# Shaping a nanobody against a Halorubrum HTH protein

The target was a helix-turn-helix (HTH) domain-containing protein from the salt-loving archaeon Halorubrum, and the sequence used may represent a single domain of it.

Target sequence: MSDTRQNFLTVLTSIAVWTEEQRRGFTVSELAEHTYGVSERTVRRCVRDLQQDGFVKKREDGLYYPLMTIQPSIFHP

Starting nanobody (VHH): QVQLQESGGGLVQAGGSLRLSCAASGSIDSNYVATWYRQAPGKQREWVATMFDDGSPKYASSVEGRFTLSRDNAKNTVYLQMNSLKPEDTAVYYCNLLYGRTFYWGQGTQVTVSS

This is the structural model for those sequences.
Amino acid sequence: MSDTRQNFLTVLTSIAVWTEEQRRGFTVSELAEHTYGVSERTVRRCVRDLQQDGFVKKREDGLYYPLMTIQPSIFHP
Amino acid sequence: QVQLQESGGGLVQAGGSLRLSCAASGSIDSNYVATWYRQAPGKQREWVATMFDDGSPKYASSVEGRFTLSRDNAKNTVYLQMNSLKPEDTAVYYCNLLYGRTFYWGQGTQVTVSS
């Protein structure tokens, strides 16, 4: 599997974790701080590509939100 | 619809081993990405390891060399073999599964490592 595809999937998974933990949208910088092994430049590129592919949307508040289905965790923090 | 069940957690002495399972049921084939996270009390969820859909694994540096991913495609189950356990490995371990355009979460399984 190419590093490009692995990075894409890693960023996608990080978005799911962010959404579950923070219950709000994210900036690229915030997501990058929580994305292990992927540079902020790469996260920014992945988020742009994810928006073009319909996985996330930047809303009027300047934050990105997932458009993919995330099944809620049954465990609470 | 896919459901996940984690299992294999428990209480173990430092230096011991546990094997966690993440079993997927429902309408699913082997084209999933399985990720293990863990969360200790009062801390944010921490990435542990990912089994990509081609079977290649990636590990957090804190567990590399001690934890090993494997999978059984016939059972749609991913295993996390945890060796040389330390008290800092104590957490609830969660399995996340990316399949299609949907993320699924398991219920979590408690791992407690006593000193």

The site on the target comprised a helical face running from R5 to E21, a short strand from T69 to Q71, and nearby residues including M1, Y36 and F55. Numbering is sequential along each chain and follows no antibody scheme.

All structures and effects on binding described here were predicted by a model, and none was measured experimentally. Each design was made from the best one so far, called the parent, and compared with it. Mutations were always in the binder.

## The CDR loops and their large or nonpolar side chains

The first design, F103N in CDR3, was predicted to diminish binding. It exchanged an aromatic ring for a small polar amide. Neither it nor the starting nanobody could be placed reliably on the target, so no contact could explain the difference.

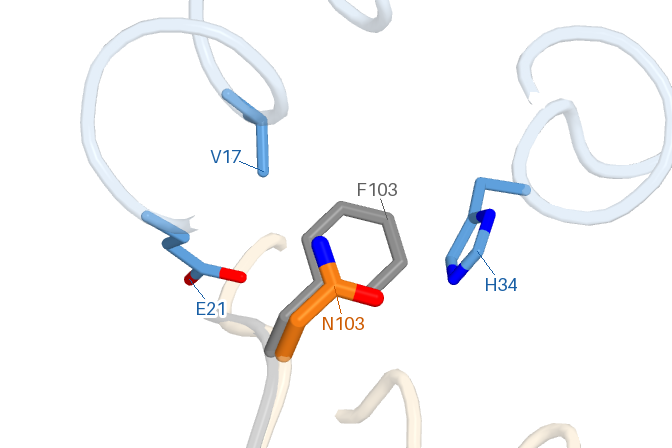
F103N is shown with the parent laid onto the new pose, the old side chain in gray, the new one in orange and target V17, E21 and H34 in blue. These views use one predicted model apiece and draw its polar contacts as dashes; only those that persist from model to model count as bonds in the text.

With F52N and Y59V together in CDR2, the nanobody was less likely to bind, by the model. Both positions lost an aromatic ring, but their effects could not be separated, and the binding geometry remained uncertain.

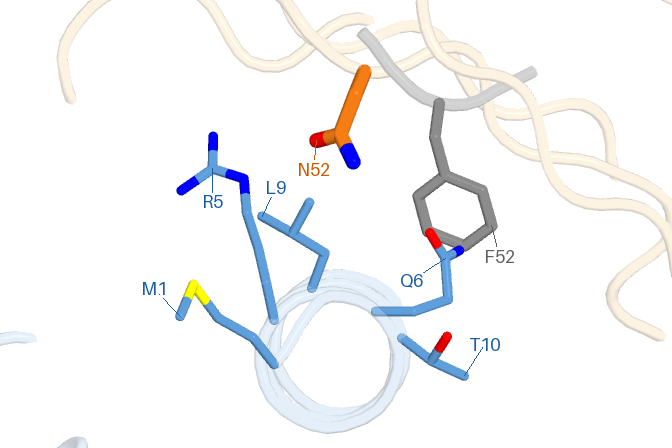
The F52N mutation is shown near target M1, R5, Q6, L9 and T10.

V33L in CDR1 was predicted to diminish binding. Leucine kept the position hydrophobic while adding a carbon and moving the branch away from the backbone. Without a trustworthy complex, the cause stayed unknown.

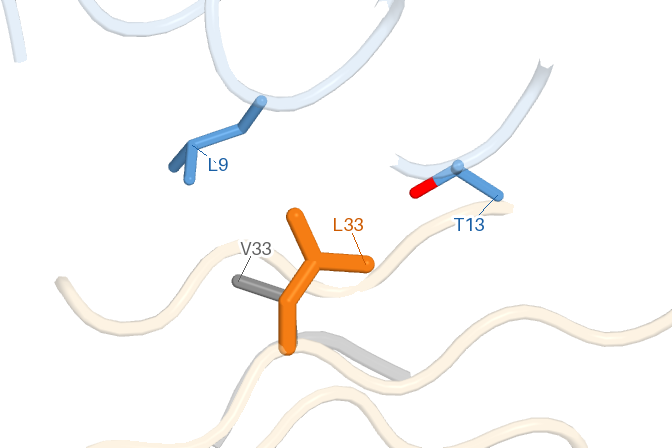
V33L appears beside target L9 and T13.

L98K in CDR3 made binding less likely, by the model. A positive charge may have been unwelcome in place of a hydrophobic side chain, although neither version gave dependable contacts to support that idea.

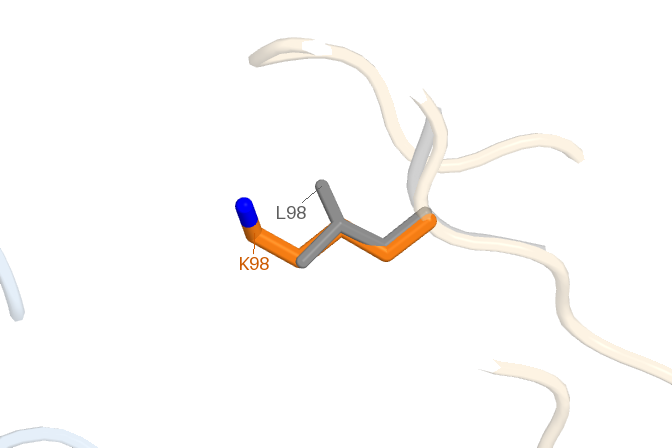
L98K is shown with the parent laid onto the new pose and no target residue close enough to draw.

F103S, also in CDR3, lowered the predicted likelihood of binding. Serine offered a hydroxyl but little nonpolar surface, and the nanobody's position on the target was still unresolved.

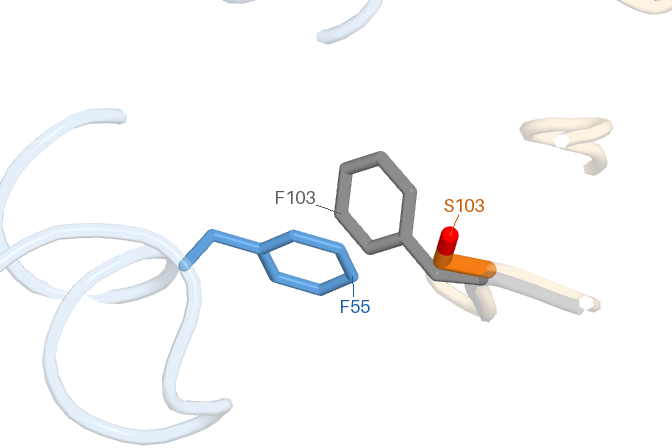
F103S is shown near target F55, with the parent laid onto the new pose.

F103E put a negative charge at the same position and was predicted to diminish binding. Again there were no reliable contacts to compare. Since an amide, a hydroxyl and a carboxylate had all fared worse, phenylalanine's hydrophobic bulk probably mattered. The starting sequence remained the parent.

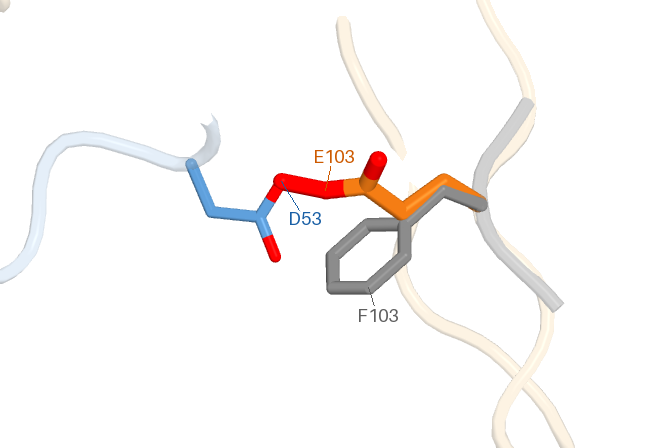
F103E is shown near target D53, with the parent laid onto the new pose.

## CDR1 and the end of CDR3

A34S in CDR1 was predicted to boost binding, and this design became the parent. The nanobody could now be placed on the target with some confidence, yet S34 made no consistent contact with it. The added hydroxyl may have acted indirectly, by influencing the nanobody's own conformation.

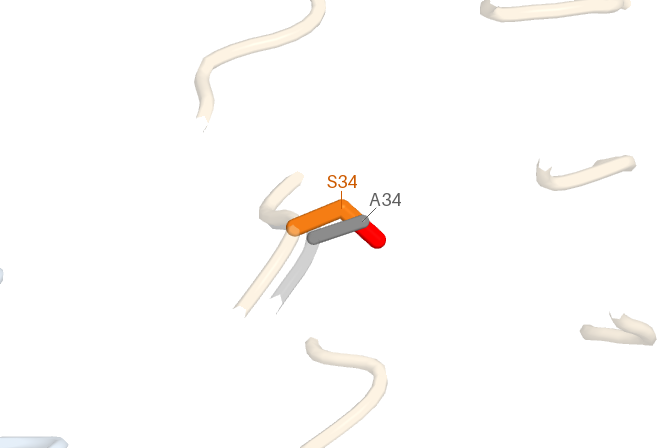
A34S is shown with no target residue near enough to be drawn.

Adding Y104V in CDR3 made the nanobody more likely to bind, by the model. Tyrosine had only grazed target Q71 and S73, whereas valine rested against Q71. Valine is compact and its β-branched side chain favors an extended backbone, which may have suited a position alongside the target's strand. The new parent carried both A34S and Y104V.

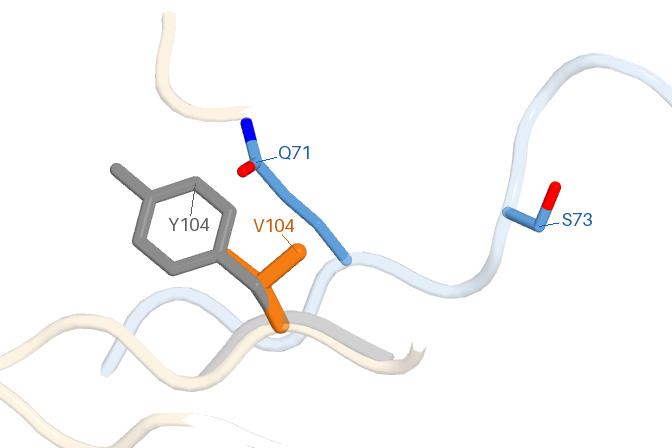
Y104V is shown alongside target Q71 and S73.

## The target's N-terminus and first helix

F52Y in CDR2 left predicted binding essentially unchanged. Both rings lay against target M1, Q6 and L9, and tyrosine added a hydrogen bond to target T10. That bond may only have repaid the cost of taking the hydroxyl out of water. The parent kept F52.

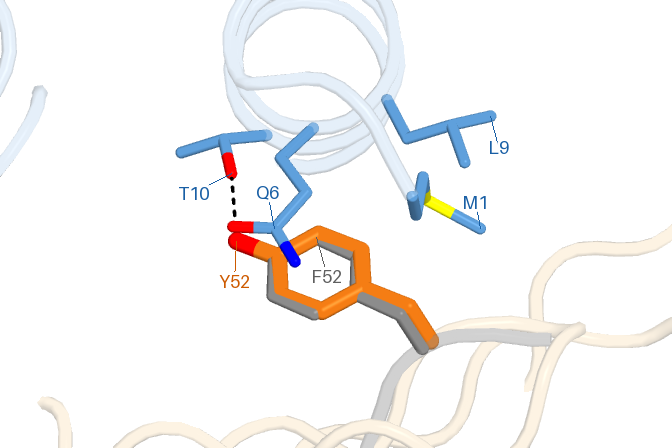
F52Y is shown among target M1, Q6, L9 and T10.

D54W, in the same loop, was predicted to diminish binding sharply. Aspartate had nestled against target M1 and formed a hydrogen bond to its backbone. With tryptophan, the model no longer settled on a convincing complex, perhaps because the bulky indole could not reproduce that close polar contact.

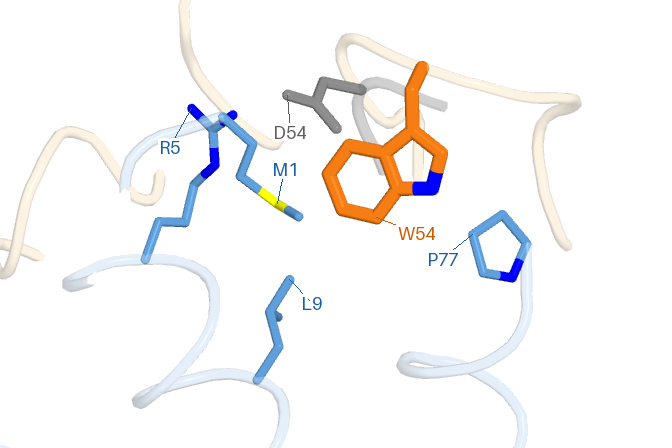
D54W is shown with target M1, R5, L9 and P77.

The CDR3 mutation L98A made binding far less likely, by the model. Leucine had made a hydrophobic contact with target L12, and the alanine design could not be positioned reliably. A methyl group was probably too short to reach that surface.

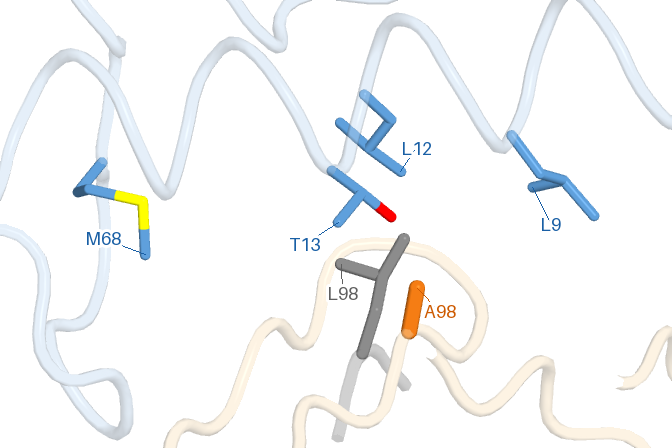
L98A is shown with target L9, L12, T13 and M68.

S30N and T35S, introduced together in CDR1, were predicted to boost binding. Position 30 had no persistent target contact before or after, and position 35 only brushed target T13 as either threonine or serine. The contacts therefore did not explain the gain, and neither mutation could be credited alone. Both were carried forward into the parent.

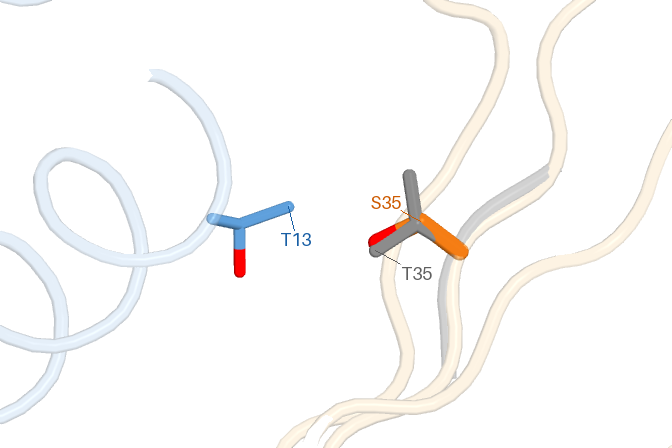
The T35S mutation is shown beside target T13.

A design combining F52M and D54N in CDR2 was much less likely to bind, by the model. In the parent, F52 had covered target M1, Q6 and L9, while D54 had bonded to the backbone of M1. No dependable arrangement remained after the change. Although both swaps looked conservative, one removed a rigid ring and the other a negative charge, and either or both could have been responsible.

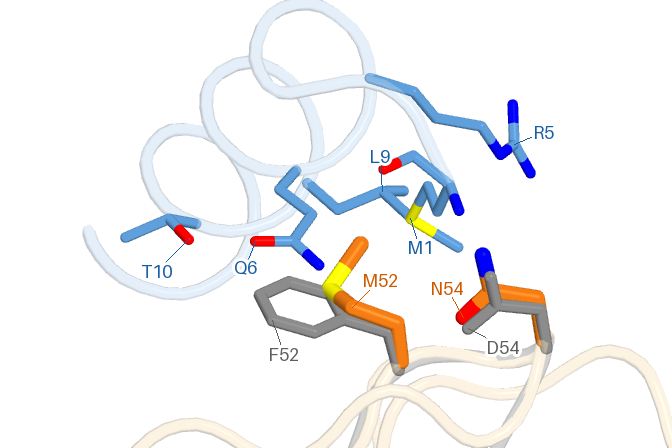
F52M and D54N are shown near target M1, R5, Q6, L9 and T10, with the variant laid onto the parent's pose.

For D53W in the binder's CDR2, the prediction was greatly diminished binding. Aspartate had formed a salt bridge with target R5, and the tryptophan design had no well-defined placement. Losing the charge pair was a plausible cause, though the added bulk may also have contributed.

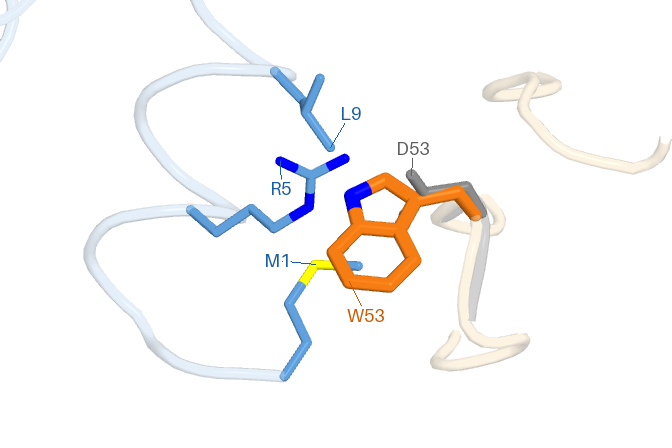
Binder mutation D53W is shown near target M1, R5 and L9, with the variant laid onto the parent's pose.

## The target's strand and the adjoining helix

F103A in CDR3 was predicted to diminish binding severely. Phenylalanine had sat against target A16 and V17 in the helix and I70 in the strand, while its backbone formed hydrogen bonds with those of target T69 and Q71. With alanine, the complex became uncertain. Alanine can make the same backbone bonds, so the ring's hydrophobic packing was probably what mattered, consistent with the earlier polar replacements.

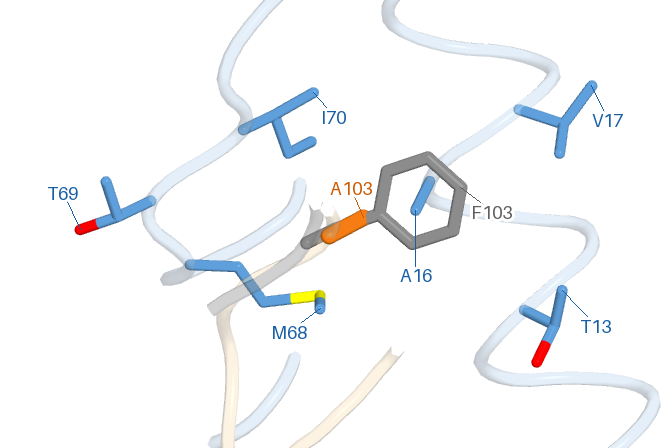
F103A is shown near target T13, A16, V17, M68, T69 and I70, with the variant laid onto the parent's pose.

With S56R in CDR2, binding became far less likely, by the model. Serine had formed a hydrogen bond to target Q6, whereas arginine lay against target M1 and bonded to its backbone. Elsewhere, the hydrogen bond from binder S61 to target Y36 disappeared. The long, charged side chain may have shifted the interface at a cost its new contacts could not cover.

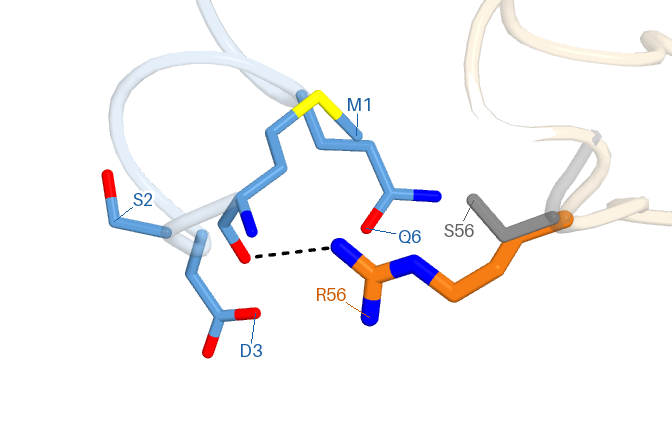
S56R is shown with target M1, S2, D3 and Q6.

L98F in CDR3 was predicted to diminish binding greatly. Leucine had contacted target L12, and phenylalanine reached target F55 and M68 as well, so lost contact did not account for the result. Taken with the lysine and alanine designs, this suggested a space suited to leucine's size and shape, where a rigid ring could touch more residues while fitting less well.

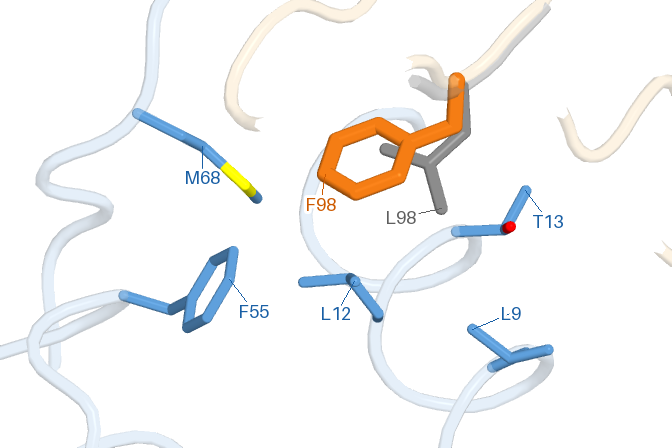
L98F is shown among target L9, L12, T13, F55 and M68.

V104H in CDR3 left the nanobody much less likely to bind, by the model. Valine had leaned on target Q71, while the histidine design could not be located on the target with confidence. Both histidine and tyrosine thus fared worse than valine, suggesting a preference for a compact aliphatic side chain over a polar ring. The parent was retained.

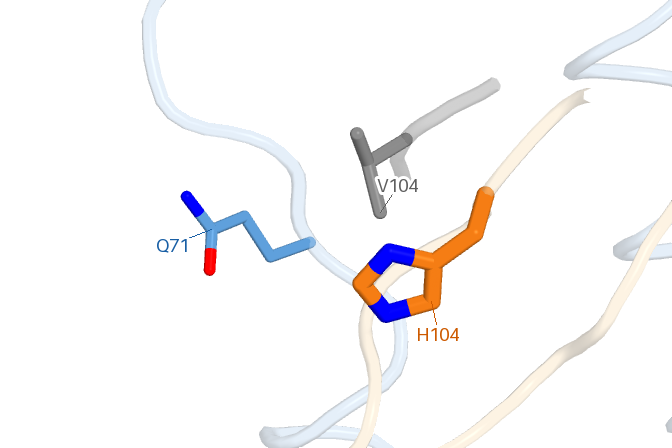
V104H is shown next to target Q71.

## The interface as a whole

The best design carried S30N, A34S, T35S and Y104V. By the model it was far more likely to bind than the starting nanobody, although its interface was predicted with only moderate confidence.

Final sequence: QVQLQESGGGLVQAGGSLRLSCAASGSIDNNYVSSWYRQAPGKQREWVATMFDDGSPKYASSVEGRFTLSRDNAKNTVYLQMNSLKPEDTAVYYCNLLYGRTFVWGQGTQVTVSS

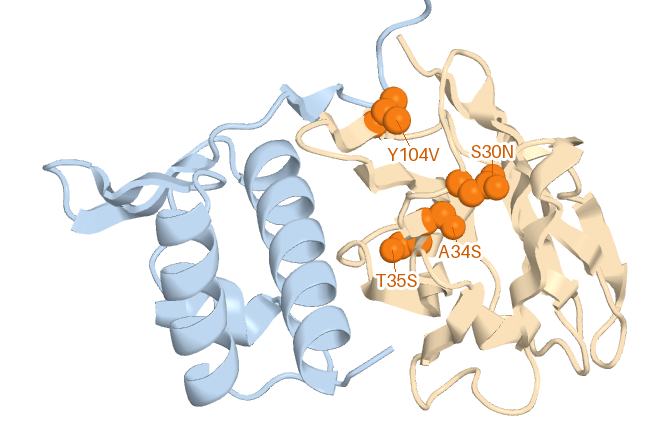
The whole final complex is shown with the target in pale blue, the binder in pale orange and the side chains that differ from the start as orange spheres.

The predictions favored a CDR3 that paired with the target's strand, through backbone hydrogen bonds from binder R101, F103 and W105 to the stretch from target T69 to Q71. They preferred phenylalanine at binder position 103 to span helix and strand, a medium-sized leucine at 98 against target L12, and a compact valine at 104 against target Q71.

In CDR2 they favored an aromatic ring at 52, either phenylalanine or tyrosine, followed by short polar side chains: aspartate at 53 for target R5, aspartate at 54 for the backbone of target M1, and serine at 56 for target Q6. In CDR1, S34 and the combination of N30 and S35 were preferred despite little direct contact. The framework also took part, though these positions were never varied: binder R45 formed salt bridges with target E20 and E21, binder Y37 and W105 met target V17, and binder W47 and S61 engaged target Y36.

The changes to avoid, according to the predictions, were small or polar replacements for binder F103, a smaller, aromatic or charged residue at 98, polar rings at 104, and bulky side chains at 53, 54 or 56. Side chains of the appropriate size and chemistry were favored over those that merely touched more of the target.